Target: cold-shock protein, with the sequence MATGTVKWFNATKGFGFIQPDAGGADVFVHISAVERAGLRSLADGQKVSYEVEQDRRTGKSSAGNLQAI

Starting nanobody (VHH), numbered sequentially rather than by an antibody scheme: QVQLVETGGGLVQAGGSLRLSCAASGRTLSKYLIAWFRQAPGTEREFVALIRRSGSTNYADSVKGRFVISRDNDKNMAYLQMNSLKSEDTAIYYCGAADYDYSGGTLFDEVIDYWGQGTQVTVSS

Co-folded model of the target and the binder:
Amino acid sequence: MATGTVKWFNATKGFGFIQPDAGGADVFVHISAVERAGLRSLADGQKVSYEVEQDRRTGKSSAGNLQAI
Amino acid sequence: QVQLVETGGGLVQAGGSLRLSCAASGRTLSKYLIAWFRQAPGTEREFVALIRRSGSTNYADSVKGRFVISRDNDKNMAYLQMNSLKSEDTAIYYCGAADYDYSGGTLFDEVIDYWGQGTQVTVSS
Repeated sequence: MATGTVKWFNATKGFGFIQPDAGGADVFVHISAVERAGLRSLADGQKVSYEVEQDRRTGKSSAGNLQAI
Repeated sequence: QVQLVETGGGLVQAGGSLRLSCAASGRTLSKYLIAWFRQAPGTEREFVALIRRSGSTNYADSVKGRFVISRDNDKNMAYLQMNSLKSEDTAIYYCGAADYDYSGGTLFDEVIDYWGQGTQVTVSS
């Protein structure tokens, strides 16, 4: 489990980025992960917990298991 | 709006080299993260390389050590030098520009705001 702050989220484009509390690269978050968490959208500056999910074939990492905190 | 045009694609033997160019019009490339993606028939488009506004870079594992991305902001150009080419490098190569200066490694293609038309690279054995 990781925690971070939503850097920005664009609901029209369907994605945004989370700035991790632990530092490092911003984490991609797709609107489908937001919807799976029962959230309508994310706001800039919103604090969240999440799991980093990595596709080992592509090396892409994204946020899953989102929760507002 | 920015328009991007890729050039430099073609047929090359395995082990050879090609240099792809990405020319911008309208707005200056210096304002964007620039990335190269590629797509082979029957596959999804995959990330190849990016160069940030700062000049720092990231590469897909499959091309590390063989490909070099660069930019020349004065000429409004970005480049992909492809060395030691393999048959699996055969694809249409796309230049993309993003307003968001992504700080991580592998870039999701959704982040790209402007795409070029693509240029074909074919590597024969």

All structures and binding effects here are model predictions, and experiments might show something different.

The first mutant, T106Q+F108K, ranked far lower than the starting design, which remained the baseline. Both positions lay in the binder's CDR3 loop, where T106 had rested against the target's G59 and K60, and F108 against its F28, K60 and S61. The mutant could not be placed reliably. Putting lysine beside the target's K60 may have been costly, although the swaps were not tested separately.

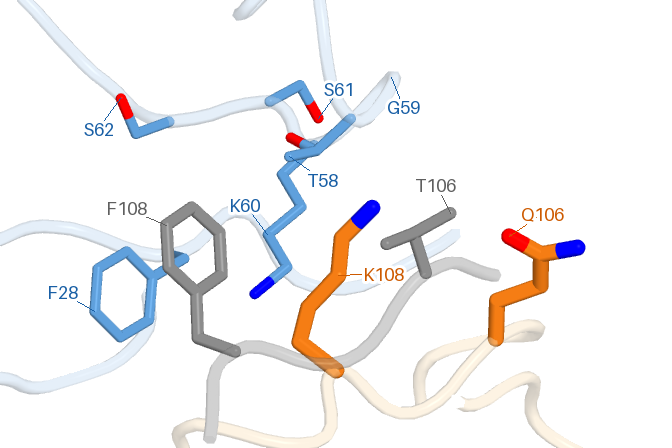
T106Q+F108K, with old side chains in gray, new ones in orange and target residues, including F28, G59, K60 and S61, in blue. In every panel, a dashed line is a polar contact in that particular model; some don't hold up in repeat predictions, and the text doesn't count them.

F108L+V111E was predicted to diminish binding sharply and gave no dependable pose. The binder's V111 had sat against an aromatic patch formed by the target's F15, F17 and F28. Glutamate would bring a charge onto that nonpolar surface, while leucine removed the flat ring at 108. Either could have contributed.

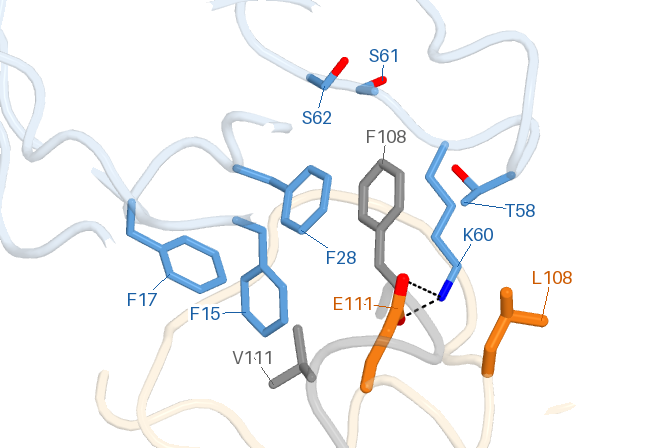
F108L+V111E beside the target's F15, F17, F28 and K60.

Y102F+T106R also fell far below the baseline, with its position on the target uncertain. The binder's Y102 had leaned on the target's F17, and phenylalanine kept the ring, dropping only the hydroxyl. Arginine at 106 added length and positive charge near the target's K60, a plausible but unisolated cause.

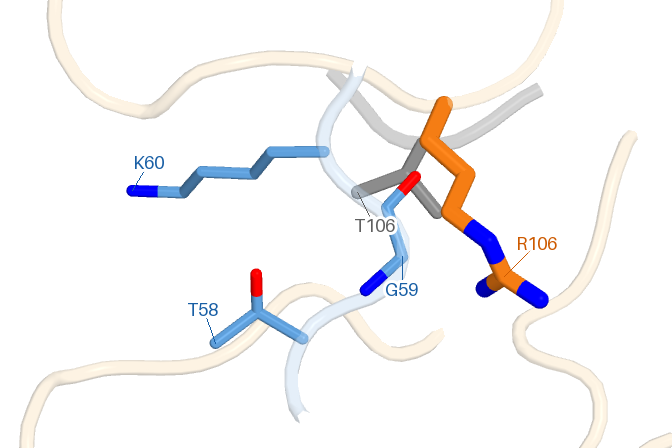
T106R near the target's T58, G59 and K60.

With G104D+F108L, predicted binding dropped steeply and no clear pose emerged. The binder's G104 had only grazed the target's A25, but glycine permits backbone turns that other residues resist. Aspartate might have strained the loop, or the leucine shared with an earlier mutant might have been responsible.

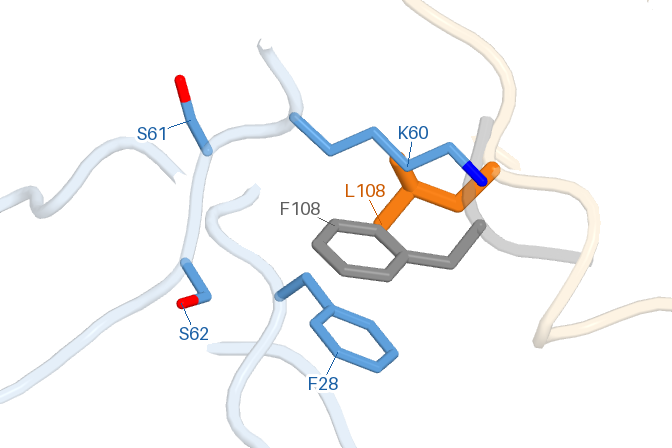
F108L among the target's F28, K60, S61 and S62.

F108V+D113Y ranked much lower and could not be docked with confidence. The binder's D113, near the end of CDR3, had formed a salt bridge with the target's K13, which neutral tyrosine could not reproduce. Valine also offered less surface than phenylalanine to the target's F28, so the loss could not be assigned to either swap.

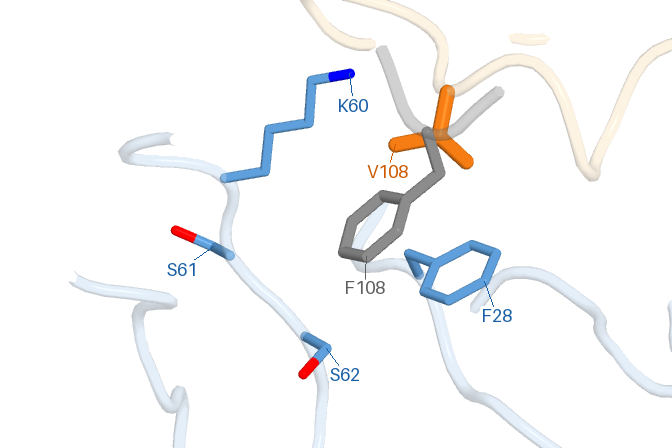
F108V facing the target's F28, K60 and S61.

Y102T, made alone, was predicted to diminish binding greatly. Tyrosine had laid a broad ring against the target's F17, whereas the threonine mutant had no reliable placement. A short, branched side chain probably could not cover the same surface.

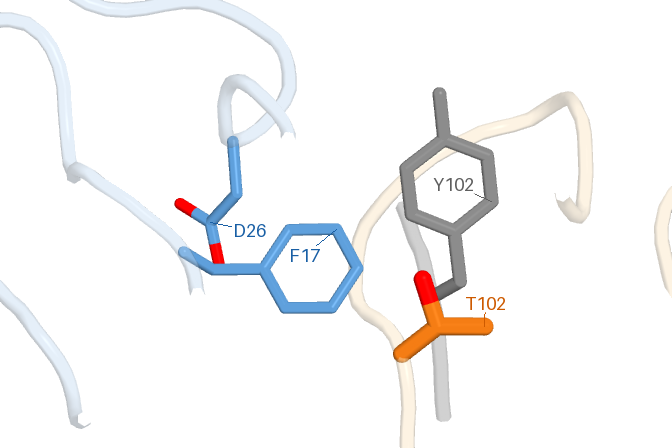
Y102T next to the target's F17 and D26.

F108Y ranked lower, though less drastically than the preceding mutants. The swap added just a hydroxyl to the binder's ring, yet the pose became uncertain. The site bounded by the target's F28, K60 and S61 may have had little room for a longer side chain.

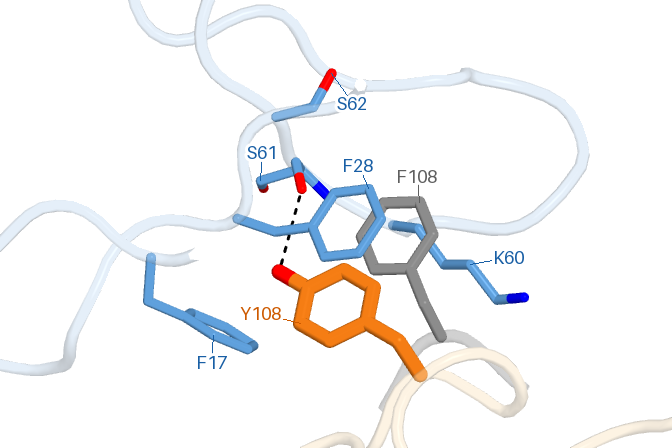
F108Y with the target's F17, F28, K60 and S61.

F108H was predicted to boost binding substantially and became the baseline. Histidine kept the packing against the target's F28 and K60, and it hydrogen-bonded to the backbone of S61, where phenylalanine had merely made contact. Elsewhere, the binder's E110, already against the target's F15, gained contact with F28, while the binder's S103 lost its hydrogen bond to the backbone of the target's D26. A compact, flat ring with a well-placed polar atom seemed to suit position 108, a combination that lysine, leucine, valine and tyrosine had not offered.

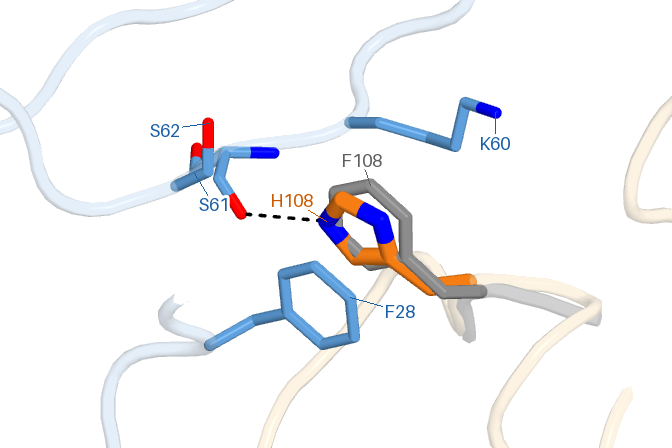
F108H against the target's F28, K60, S61 and S62.

Y100D, built on the H108 baseline, ranked far lower and lacked a trustworthy pose. The binder's Y100 had done double duty, packing against the target's W8 and F17 while hydrogen-bonding to its D26. Aspartate removed the ring and put a negative charge near that acidic partner, probably undermining both roles.

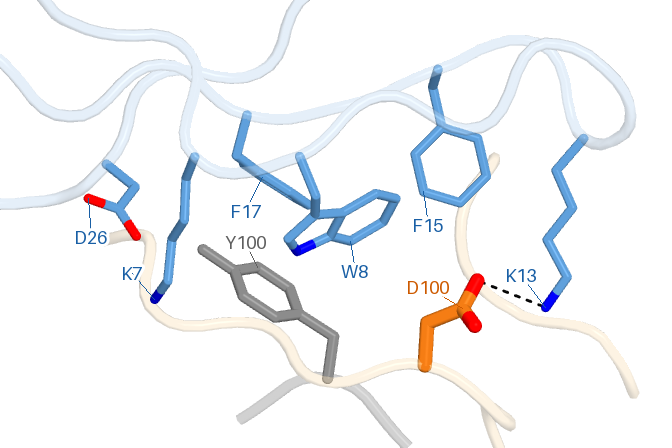
Y100D near the target's W8, F17 and D26.

Y102N brought a large fall in predicted binding, and the binder's placement was again unresolved. Asparagine, like threonine, was small and polar. Together these single swaps suggested that contact with the target's F17 depended on a broad ring at binder position 102.

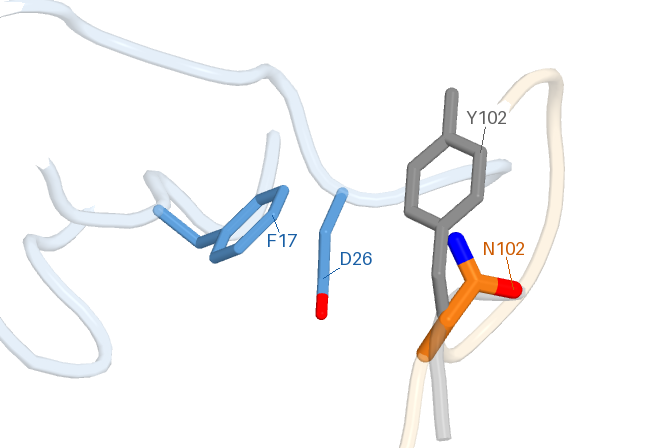
Y102N alongside the target's F17 and D26.

Y102R+V111Y ranked well below the baseline, without a convincing pose. Both original side chains had touched the target's F17, and V111 had also met its F15 and F28. Arginine brought charge to this patch and tyrosine brought bulk, but their effects could not be separated.

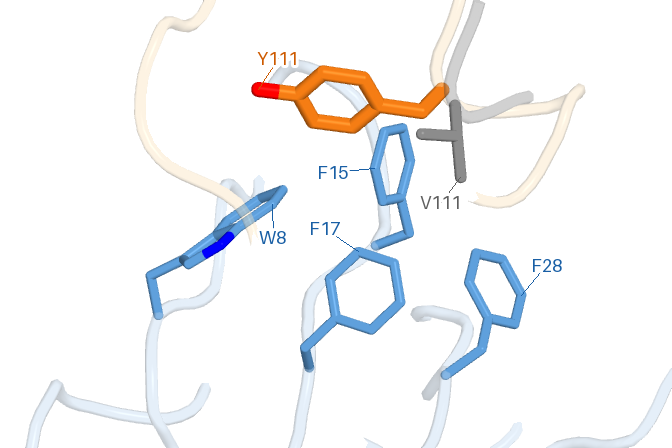
V111Y at the target's W8, F15, F17 and F28.

V111F was predicted to diminish binding severely. Another ring might have seemed a natural match for the target's F15, F17 and F28, but no reliable pose was found. Valine apparently fitted a shallow space there, and a larger group may have pushed the binder's loop away despite being hydrophobic.

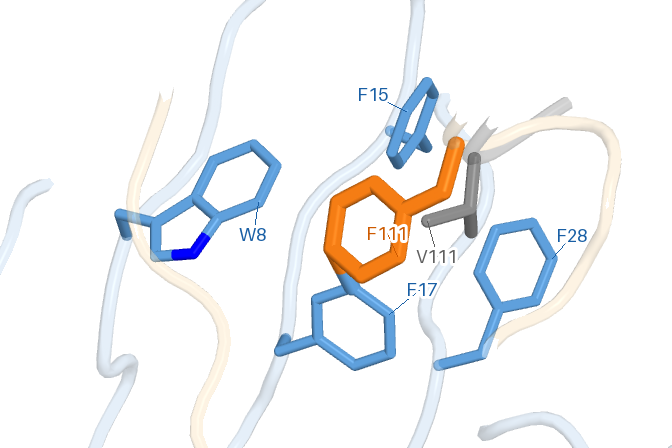
V111F beside the target's W8, F15, F17 and F28.

For L107Y, the ranking was far lower. The binder's L107 had only brushed the target's K60, and tyrosine made similarly faint contact with G59 and K60. These contacts did not explain the drop.

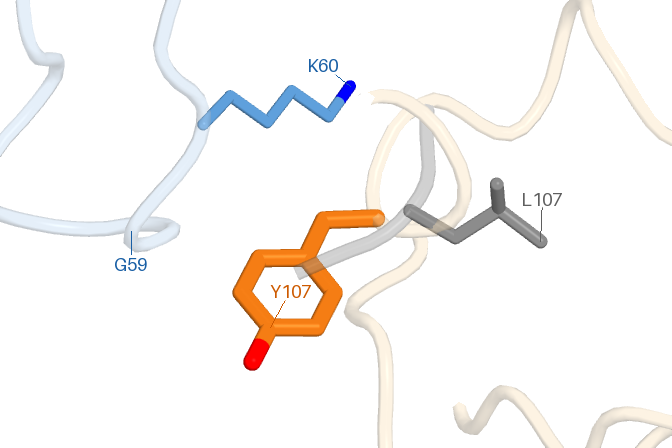
L107Y near the target's G59 and K60.

Y100R+S103G was predicted to diminish binding heavily and left the pose in doubt. Arginine could in principle have paired with the target's D26, but it gave up tyrosine's ring against W8 and F17. The binder's S103 had been in only light contact with the target's A25 and D26, although glycine there may have loosened the loop. Neither swap was isolated.

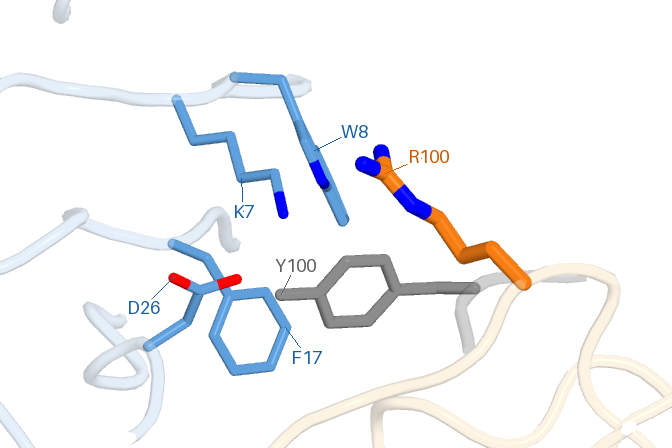
Y100R, laid onto the earlier design's pose, with the target's K7, W8, F17 and D26.

V111D landed far below the baseline and could not be positioned with confidence. Aspartate was close to valine in size, but burying its charge against the target's F15, F17 and F28 would cost it favorable contact with water. Taken with V111F, this suggested that binder position 111 needed to be both small and nonpolar.

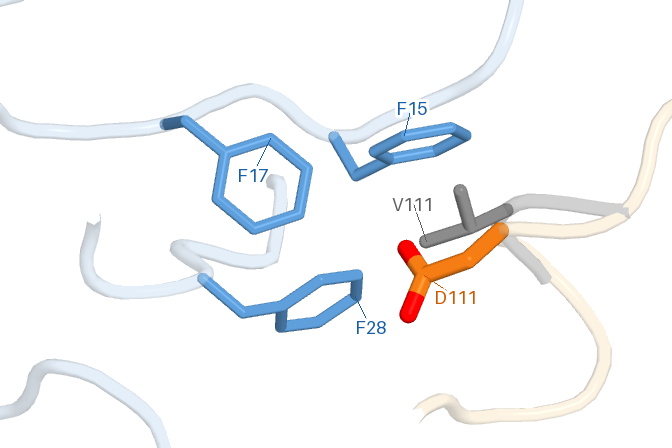
V111D, laid onto the earlier design's pose, with the target's F15, F17 and F28.

S103D+T106V ranked higher and became the baseline, with H108 retained. Where serine had only skimmed the target, the binder's D103 packed against the target's A25 and restored the hydrogen bond to the backbone of D26, despite lying close to that residue's negative charge. The binder's V106 kept threonine's contacts with the target's G59 and K60, offering a similar shape with a methyl in place of the hydroxyl. The gain could have come from either swap or both.

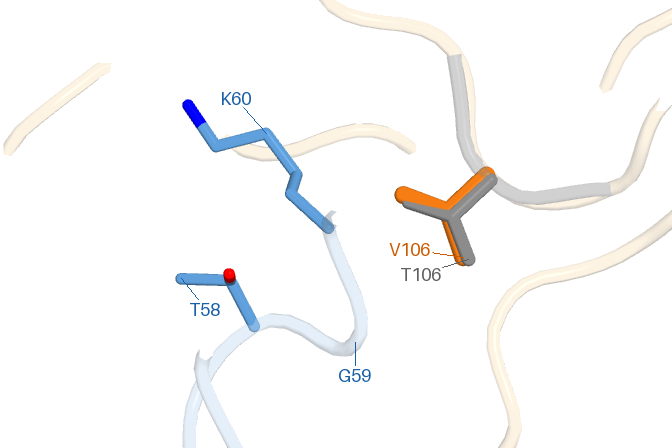
T106V against the target's T58, G59 and K60.

The best design overall carried S103D+T106V+F108H and ranked far higher than the start, with moderate confidence in its predicted interface. Its sequence was QVQLVETGGGLVQAGGSLRLSCAASGRTLSKYLIAWFRQAPGTEREFVALIRRSGSTNYADSVKGRFVISRDNDKNMAYLQMNSLKSEDTAIYYCGAADYDYDGGVLHDEVIDYWGQGTQVTVSS

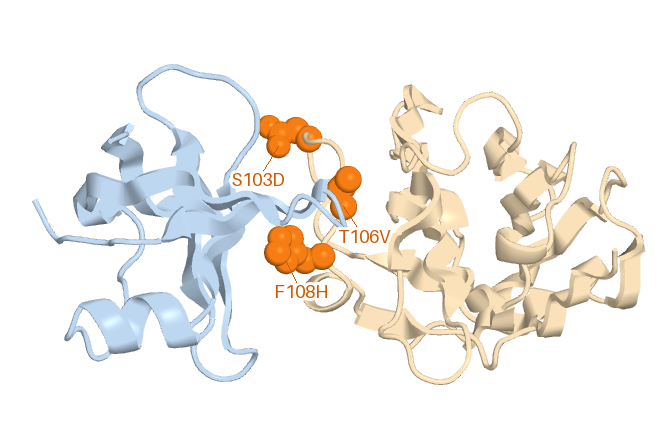
The whole final complex, with the target in pale blue, the binder in pale orange and side chains that differ from the start as orange spheres.

The predictions favored a CDR3 that covered the target's exposed aromatic strand residues, W8, F15, F17 and F28, with closely fitting side chains. On the binder, that meant tyrosine at 100 for both packing and a hydrogen bond, a ring at 102, and small, nonpolar valine at 111. Position 108 did best with histidine, which met the target's F28 and K60 while bonding to the backbone of S61.

Around this core, the binder's D103 and V106 were favored as a pair, and its D113 kept a salt bridge to the target's K13. The binder's E110 lay against the target's F15 and F28, and its framework E44 paired with the target's R57 while sitting near the like-charged D55, but neither position was varied. The predictions argued against small polar replacements for the binder's Y100 or Y102, charge or extra bulk at 111, and tyrosine at 107 or 108. Less certainly, since they appeared only in paired swaps, long polar or positively charged side chains near the target's K60 were also worth avoiding.